Engineer: The target is pyrimidine/purine nucleoside phosphorylase from Yersinia pestis bv. Antiqua.

Target sequence: MLKFNEYFTGKVKSIGFDSDSIGPASVGVMEKGEYTFSTAKAEEMTVITGSLKVLIPGSPDWQTFMPGETFYIPGESEFNLQVAEASSYLCKYLS

Starting nanobody, numbered sequentially: QVQLVESGGALVQPGGSLRLSCAASGFTFKYPLMSWYRQAPGKEREWVAAISIRSGFTSYEDSVKGRFTISRDDARNTVYLQMNSLKPEDTAVYYCARELLSLRSPETYWGQGTQVTVSS

In silico complex, binder last:
């Protein structure tokens, strides 16, 4: 079943789904802005368009990820984003 | 159960300042983000600012950036919204929220709101 999610009054929107090939996942778009997200389970994020500047837990520095690049966020954690232009992503929820 | 108590809403003149407070209690550990939202008459509720209770990282909606500051007092499990240079368009009921904003499924607890009115 497709699930619509909305964050920050629509600045971030996603469609969640279950995939036989990649498991539970979502595809979403973030508008320009600064965001904090949390994890229950670990997540793998792949940038589709635009770019995401991310502060990953445990890293001393912000890192910028371009289309096709992937980063990982551990479970029960958080990550911070600075998004300079509308950007899209694939999020896979790891077990 | 998370319980939220907002306070500090008032009538102020344009250019004035107010400080809102939100005290949280209950199972707050599961919900690491504390946010302020607002709802003006006839409009949808909109996000204003957030702070992570774990990291202290803050974020702001563009129209309030530089005028509003969110801060925290961990000892009292309380967050504040300092609102400076208030404009009539800031008039709204301000809601405190405690959130887990997972990209899989967001969970939010809401306060009852406090009225801020900016007029001459």
């Amino acid at each position: 079943m497709l699930k619509f999610n909305e964050y920050f009054t629509g600045k971030v929107k996603s469609i969640g789904f279950d995939s036989d090939s990649i498991g539970p996942a979502s595809v979403g778009v973030m508008e320009k802005g600064e965001y904090t997200f949390s994890t229950a389970k670990a997540e793998e994020m792949t940038v589709i368009t635009g770019s995401l500047k991310v502060l990953i837990p445990g890293s001393p520095d912000w890192q910028t990820f371009m289309p096709g690049e992937t980063f990982y966020i551990p479970g029960e954690s958080e990550f911070n984003l600075q998004v300079a232009e509308a950007s899209s992503y694939l999020c896979k929820y790891l077990s | 159960q998370v319980q939220l108590v907002e306070s500090g809403g008032a009538l102020v003149q344009p250019g004035g300042s107010l400080r809102l407070s939100c005290a949280a209690s209950g199972f707050t550990f599961k919900y690491p983000l504390m946010s302020w939202y607002r709802q003006a008459p006839g409009k949808e509720r909109e996000w204003v600012a957030a702070i992570s209770i774990r990291s202290g990282f803050t974020s702001y909606e563009d129209s309030v950036k530089g005028r509003f500051t969110i801060s925290r007092d961990d000892a009292r499990n309380t967050v504040y919204l300092q609102m400076n240079s208030l404009k009539p368009e800031d008039t709204a009921v301000y809601y405190c929220a405690r959130e887990l904003l997972s990209l899989r499924s967001p969970e939010t607890y809401w306060g009852q709101g406090t009225q801020v009115t900016v007029s001459s």

Analyst: All structures and binding outcomes here are computed predictions, not measurements.

Engineer: The first trial is Pro32Thr, in the binder's CDR1. What happens?

Analyst: Predicted affinity falls sharply. Pro32 only grazes target Ser38, yet with threonine the binder cannot be placed reliably. So little contact doesn't explain the loss, though proline's rigid backbone may help shape the loop.

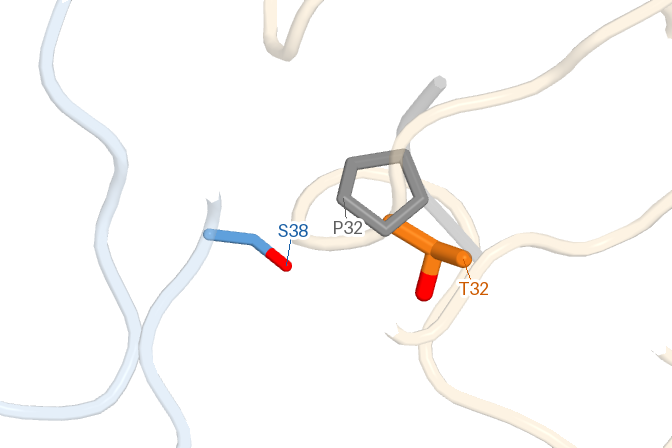
Pro32Thr beside target Ser38, with the old side chain gray, the new one orange and target residues blue. Each close-up shows one of several predicted models, with close polar atoms joined by dashes; the text follows the consensus of the predictions, so the two can differ.

Engineer: What about Ser105Glu in CDR3?

Analyst: It probably comes out behind in the prediction. Serine hydrogen-bonds to target Lys3, while glutamate lies against that lysine and forms a salt bridge. The charges match, but binder Ser59 and Leu103 lose packing elsewhere, which may offset any benefit.

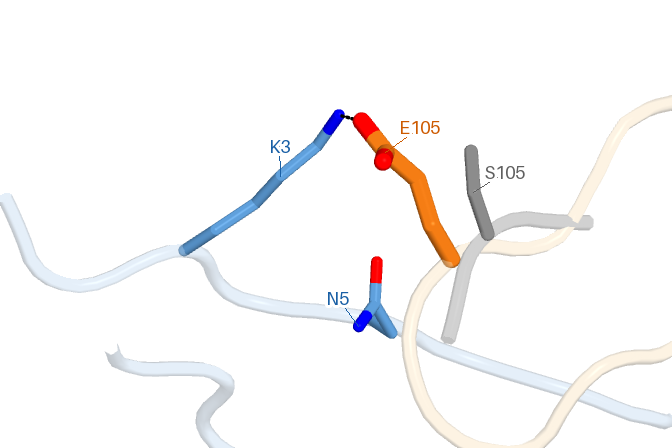
Ser105Glu with target Lys3 and Asn5.

Engineer: And Phe57Ala, in CDR2?

Analyst: Predicted binding is essentially unchanged, and phenylalanine stays. Its ring rests against target Trp62 and Asn80, whereas alanine makes no lasting contact. New hydrogen bonds may compensate, from binder Arg54 to the backbone of target Glu76 and from binder Ser102 to target Glu43.

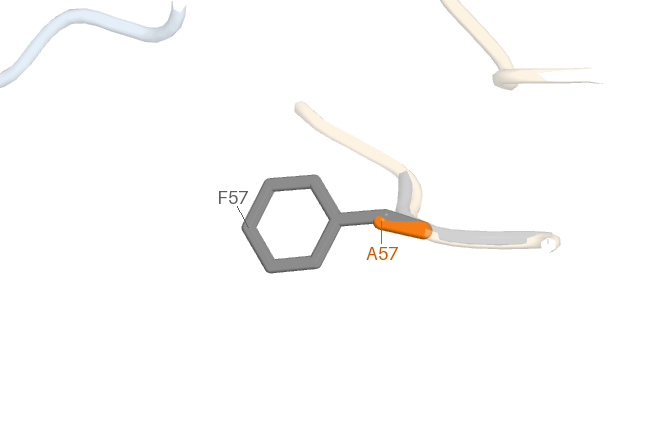
Phe57Ala, with the old binder laid onto the new pose and no target residue near enough to draw.

Engineer: How does Ser102Thr in CDR3 fare?

Analyst: It comes out far ahead in the prediction and becomes the working design. Threonine keeps the backbone hydrogen bond to target Tyr7 and adds packing against target Ser38 and Thr39. Its extra methyl group plausibly fills space that serine leaves empty. Next door, binder Leu103 trades packing on target Tyr7 for Phe79.

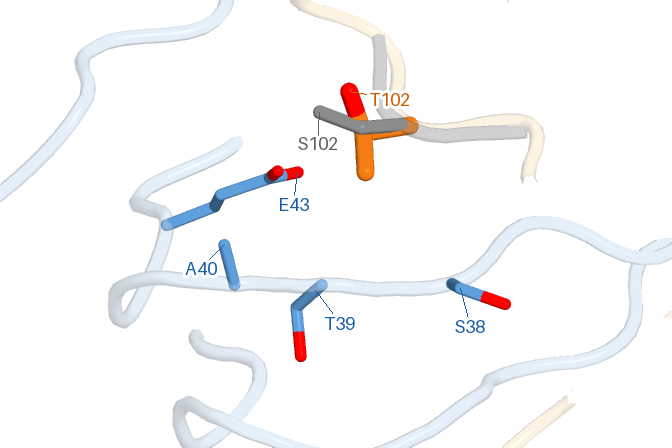
Ser102Thr with target Ser38, Thr39, Ala40 and Glu43.

Engineer: On that background, what does Pro106Lys do in the same loop?

Analyst: Predicted affinity rises, so Lys106 joins Thr102 in the working design. Proline sits against target Asn5 and Tyr7. Lysine retains the Tyr7 contact and hydrogen-bonds to the backbone of target Glu6. Proline cannot donate a hydrogen bond, so the gain may come from supplying a donor, or from letting the loop settle differently.

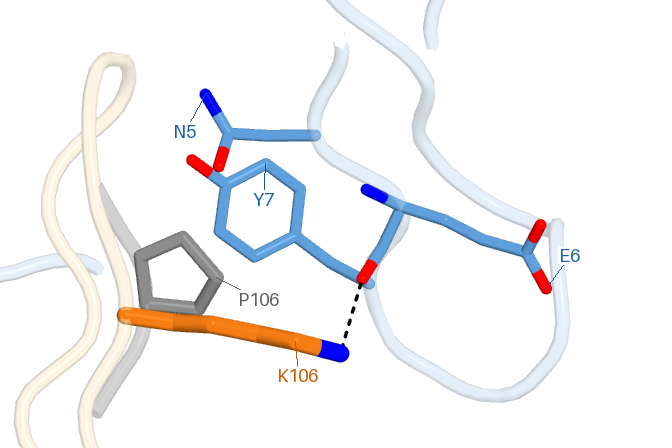
Pro106Lys with target Asn5, Glu6 and Tyr7.

Engineer: Back in CDR2, what about Phe57Ile?

Analyst: It underperforms heavily in silico. In the working design, phenylalanine spans target Glu34, Trp62 and Asn80, but isoleucine touches only Asn80. A branched side chain may fit this surface poorly. Lost contact alone is an incomplete explanation, since alanine is tolerated in the starting design.

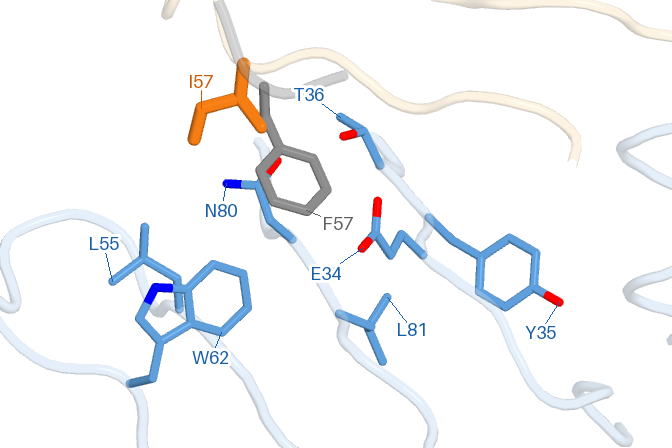
Phe57Ile with target residues including Glu34, Trp62 and Asn80.

Engineer: And Ser59His, a little further along CDR2?

Analyst: Predicted binding is greatly reduced. Serine simply rests against target Glu34. Histidine packs along target Glu34, Tyr35 and Thr36 and adds hydrogen bonds, while binder Phe57 loses target Glu34 and binder Trp47 loses target Lys11. The larger residue may make its contacts at its neighbours' expense.

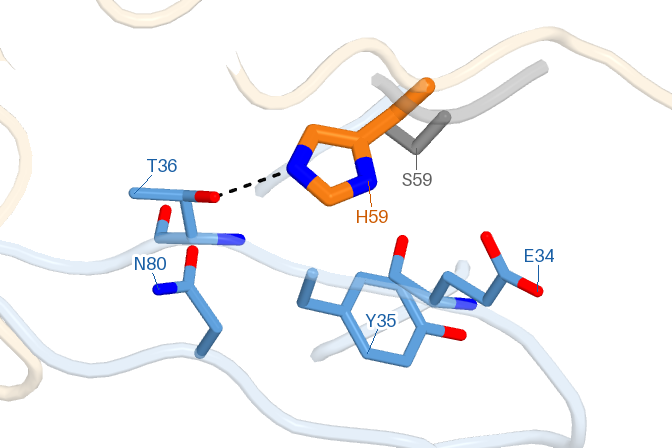
Ser59His with target Glu34, Tyr35, Thr36 and Asn80.

Engineer: How does Phe57Leu compare with the working design?

Analyst: It comes out behind in the prediction. Leucine keeps target Asn80 but lies against Glu78 and Phe79 in place of Glu34 and Trp62. That suggests hydrophobic character alone doesn't reproduce the fit of a flat ring.

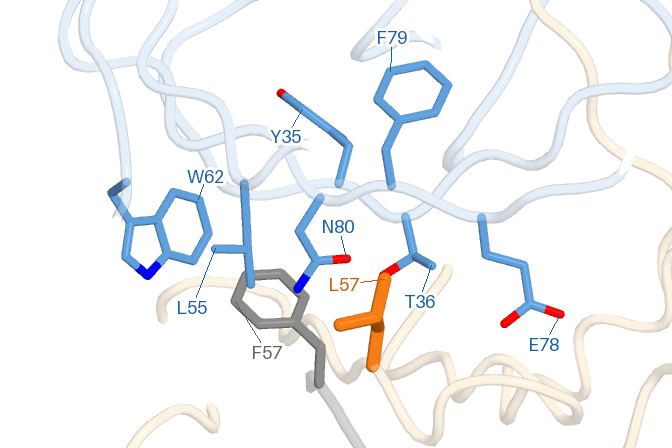
Phe57Leu with target residues including Trp62, Glu78, Phe79 and Asn80.

Engineer: What happens with Leu103Trp in CDR3?

Analyst: Predicted affinity falls steeply. Leucine occupies a largely hydrophobic pocket formed by target Phe37, Met45, Phe79, Tyr89 and Cys91, with backbone hydrogen bonds to Ser14, Ser26 and Tyr93. Tryptophan instead lies against target Pro24, Lys41 and Tyr93, and the binder shifts position. The indole is probably too large for the pocket.

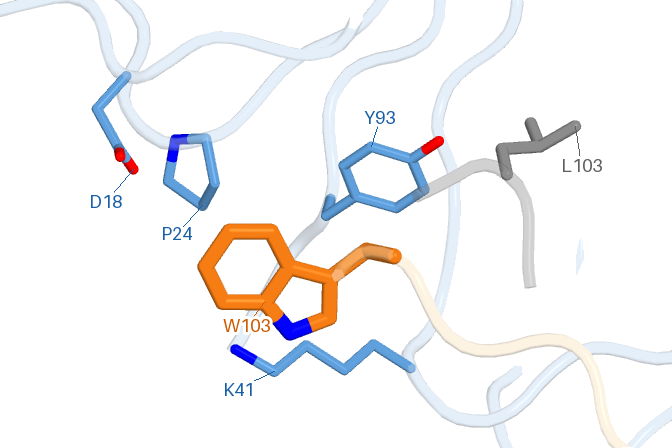
Leu103Trp, with the old binder laid onto the new pose, beside target Asp18, Pro24, Lys41 and Tyr93.

Engineer: And at the neighbouring position, Arg104Leu?

Analyst: The prediction is about level, so arginine remains. Leucine gives up the salt bridge to target Asp18, packing on Pro24 and a backbone bond to Tyr7. It keeps backbone bonds to target Asn5 and Tyr93 and still leans on Tyr93. The positive charge therefore seems dispensable.

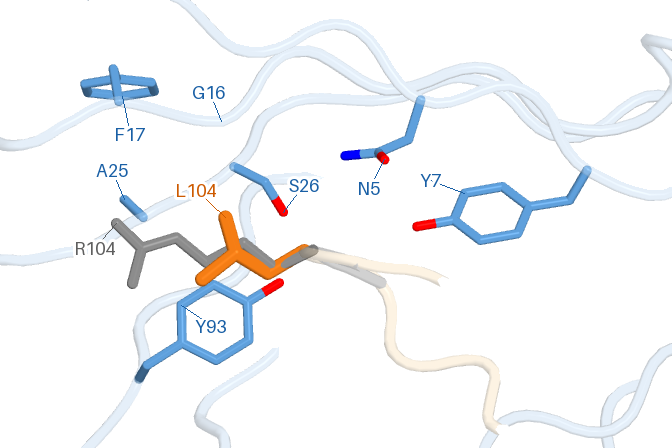
Arg104Leu with target residues including Asn5, Tyr7 and Tyr93.

Engineer: What does Ser59Tyr do in CDR2?

Analyst: Predicted binding is reduced. Tyrosine extends serine's contact with target Glu34 to Tyr35 and Thr36, and hydrogen-bonds to Asn80. Meanwhile, binder Tyr31 rearranges and loses its backbone bond to target Ser38. As with histidine, bulk here may disturb the wider fit.

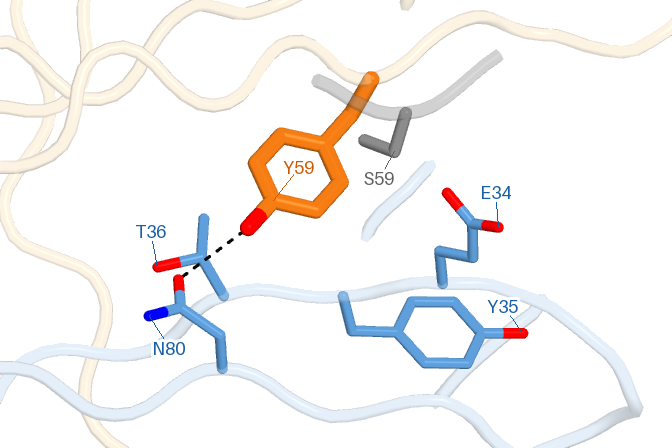
Ser59Tyr with target Glu34, Tyr35, Thr36 and Asn80.

Engineer: How about Thr102Gln in CDR3?

Analyst: It slightly underperforms in silico. Both residues make the backbone bond to target Tyr7 and touch Ser38, so their own contacts don't explain the difference. The more compact threonine may be easier to hold in place.

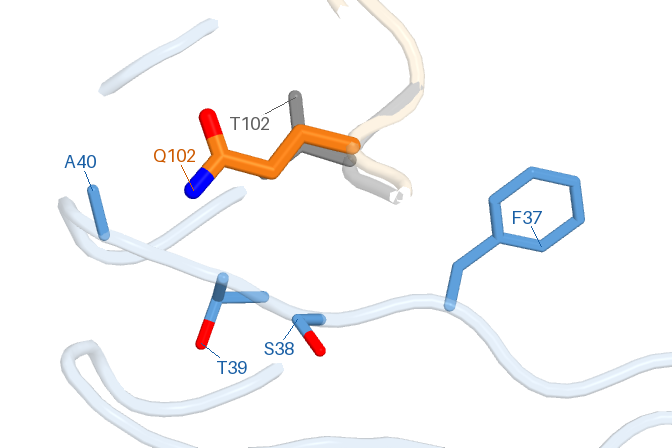
Thr102Gln with target Phe37, Ser38, Thr39 and Ala40.

Engineer: The next substitution is Arg54Ser, in CDR2. What is the outcome?

Analyst: Predicted binding is improved, and the working design now carries Ser54, Thr102 and Lys106. Arginine hardly reaches target Glu78 despite their opposite charges, whereas serine hydrogen-bonds to it. A short hydroxyl seems better placed for this carboxylate, which binder Ser52 and Ser55 also engage.

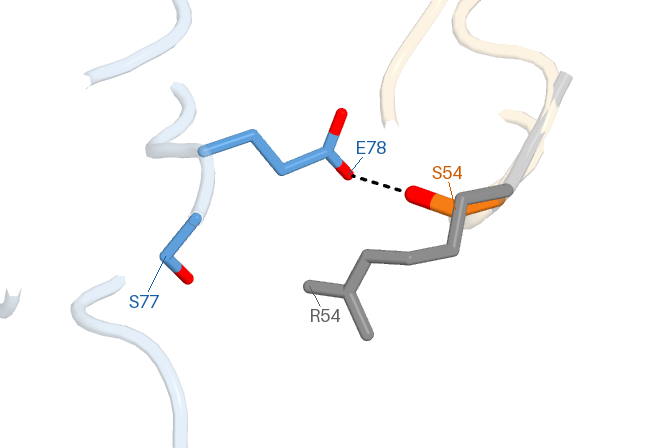
Arg54Ser with target Ser77 and Glu78.

Engineer: From there, what about Phe57Asn?

Analyst: It lands far behind in the prediction. Phenylalanine now covers target Glu34, Tyr35, Trp62 and Asn80. Asparagine offers only a hydrogen bond to Asn80, and binder Tyr31 loses contacts too. That polar bond apparently cannot make up for the combined losses.

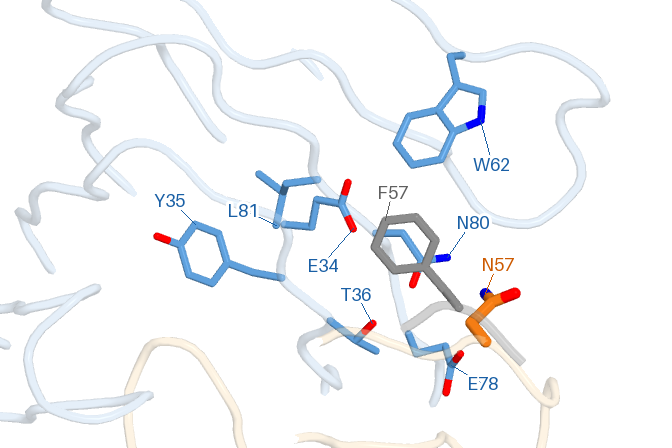
Phe57Asn with target residues including Glu34, Tyr35, Trp62 and Asn80.

Engineer: And the longer amide, Phe57Gln?

Analyst: Predicted affinity again drops a long way. Glutamine lies against target Asn80 without the ring's contacts to Glu34, Tyr35 and Trp62. A flexible polar chain is probably a poor partner for this partly aromatic patch.

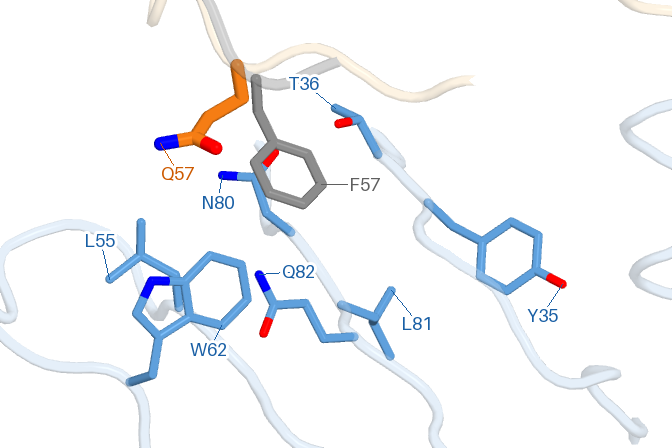
Phe57Gln with target residues including Tyr35, Trp62 and Asn80.

Engineer: What does Leu103Ile do in CDR3?

Analyst: It underperforms by a wide margin in silico. Isoleucine still touches target Phe37, Phe79, Tyr89 and Cys91 but loses Met45, and its backbone bonds to target Tyr7 in place of Ser14 and Tyr93. The two side chains are the same size, so shape is the likely cause: branching nearer the backbone may change how the residue sits in the pocket.

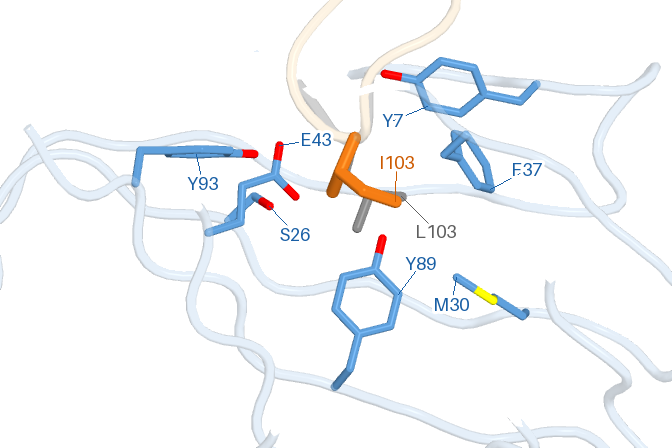
Leu103Ile with target residues including Tyr7, Phe37, Tyr89 and Tyr93.

Engineer: How does Phe57Tyr fare in CDR2?

Analyst: Predicted affinity falls. Tyrosine keeps target Glu34, Trp62 and Asn80, loses Tyr35 and hydrogen-bonds to the backbone of Leu81. Accommodating the hydroxyl and stripping away its water may cost more than the new bond returns.

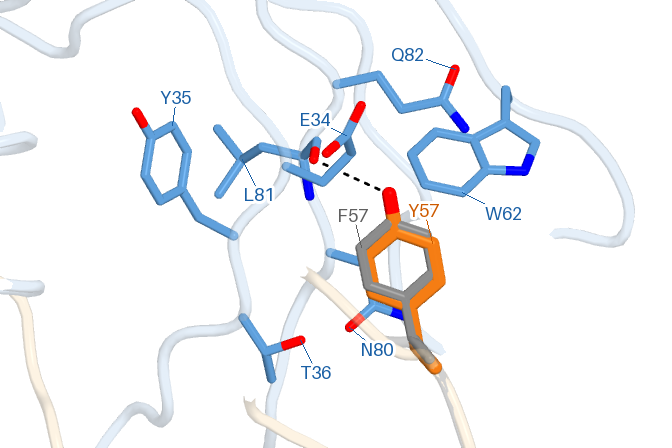
Phe57Tyr with target residues including Glu34, Trp62, Asn80 and Leu81.

Engineer: And Glu107Asp in CDR3?

Analyst: There is no appreciable change in predicted binding, and glutamate stays. Neither residue holds a consistent contact with the target, which may be why shortening the side chain while keeping its charge matters little.

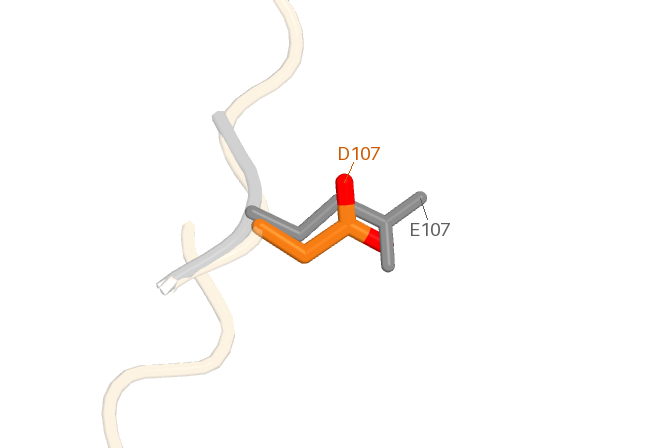
Glu107Asp, with no target residue near enough to draw.

Engineer: What about Leu103His in the same loop?

Analyst: Predicted binding is much reduced. Histidine keeps most of leucine's pocket contacts, trades packing on target Tyr89 for Tyr93 and adds hydrogen bonds, including one to target Glu43. The contacts alone don't account for the drop, but burying a polar ring among hydrophobic residues is probably costly.

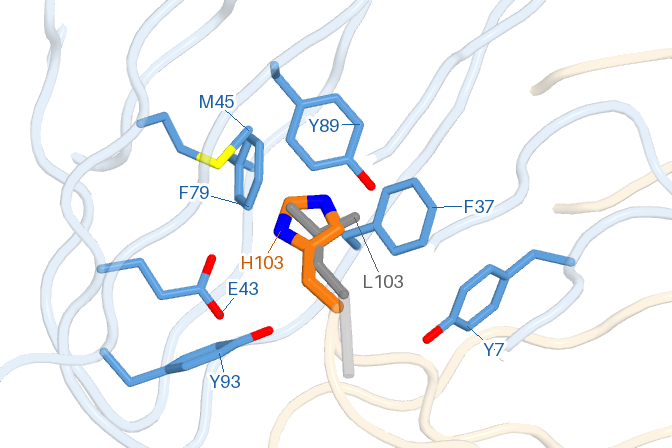
Leu103His with target residues including Phe37, Glu43, Met45 and Phe79.

Engineer: Which design is best overall?

Analyst: The one carrying Arg54Ser/Ser102Thr/Pro106Lys. It comes out far ahead of the start in the prediction, and its interface is modelled with confidence.

Final sequence: QVQLVESGGALVQPGGSLRLSCAASGFTFKYPLMSWYRQAPGKEREWVAAISISSGFTSYEDSVKGRFTISRDDARNTVYLQMNSLKPEDTAVYYCARELLTLRSKETYWGQGTQVTVSS

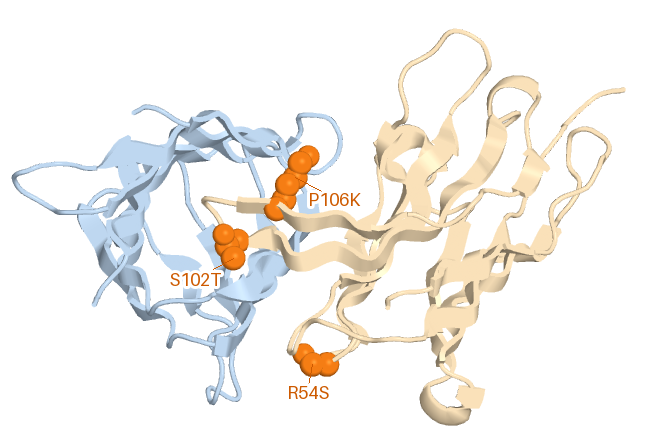
The whole final complex, target pale blue and binder pale orange, with the side chains of Arg54Ser/Ser102Thr/Pro106Lys as orange spheres.

Engineer: So what does this target want from a binder?

Analyst: The predictions favor a CDR3 whose backbone hydrogen-bonds to the target's strands, at Asn5, Tyr7, Ser38 and Tyr93, while binder Leu103 fills the pocket around target Phe37, Met45 and Phe79. They prefer threonine at binder position 102, against target Ser38, and lysine over proline at 106, beside target Glu6 and Tyr7. Binder positions 104 and 107 each tolerate the one substitution tried.

In CDR2, they favor short hydroxyl side chains at 52, 54 and 55 around target Glu78, and a small residue at 59. Phenylalanine at 57, against target Trp62 and Asn80, beats every alternative tried except alanine, which ties in the starting design. The modelled interface also draws on Tyr31 and Leu33 in CDR1, framework Trp47 against target Phe8, and a salt bridge from framework Lys65 to target Glu34, though no trial varies these.

The predictions argue against replacing binder Pro32 with threonine, adding bulk at 59, putting branched aliphatic or polar side chains at 57, or making residue 103 larger, more polar or branched near the backbone. Extra hydrogen bonds appear to help only when the side chain also fits its surroundings.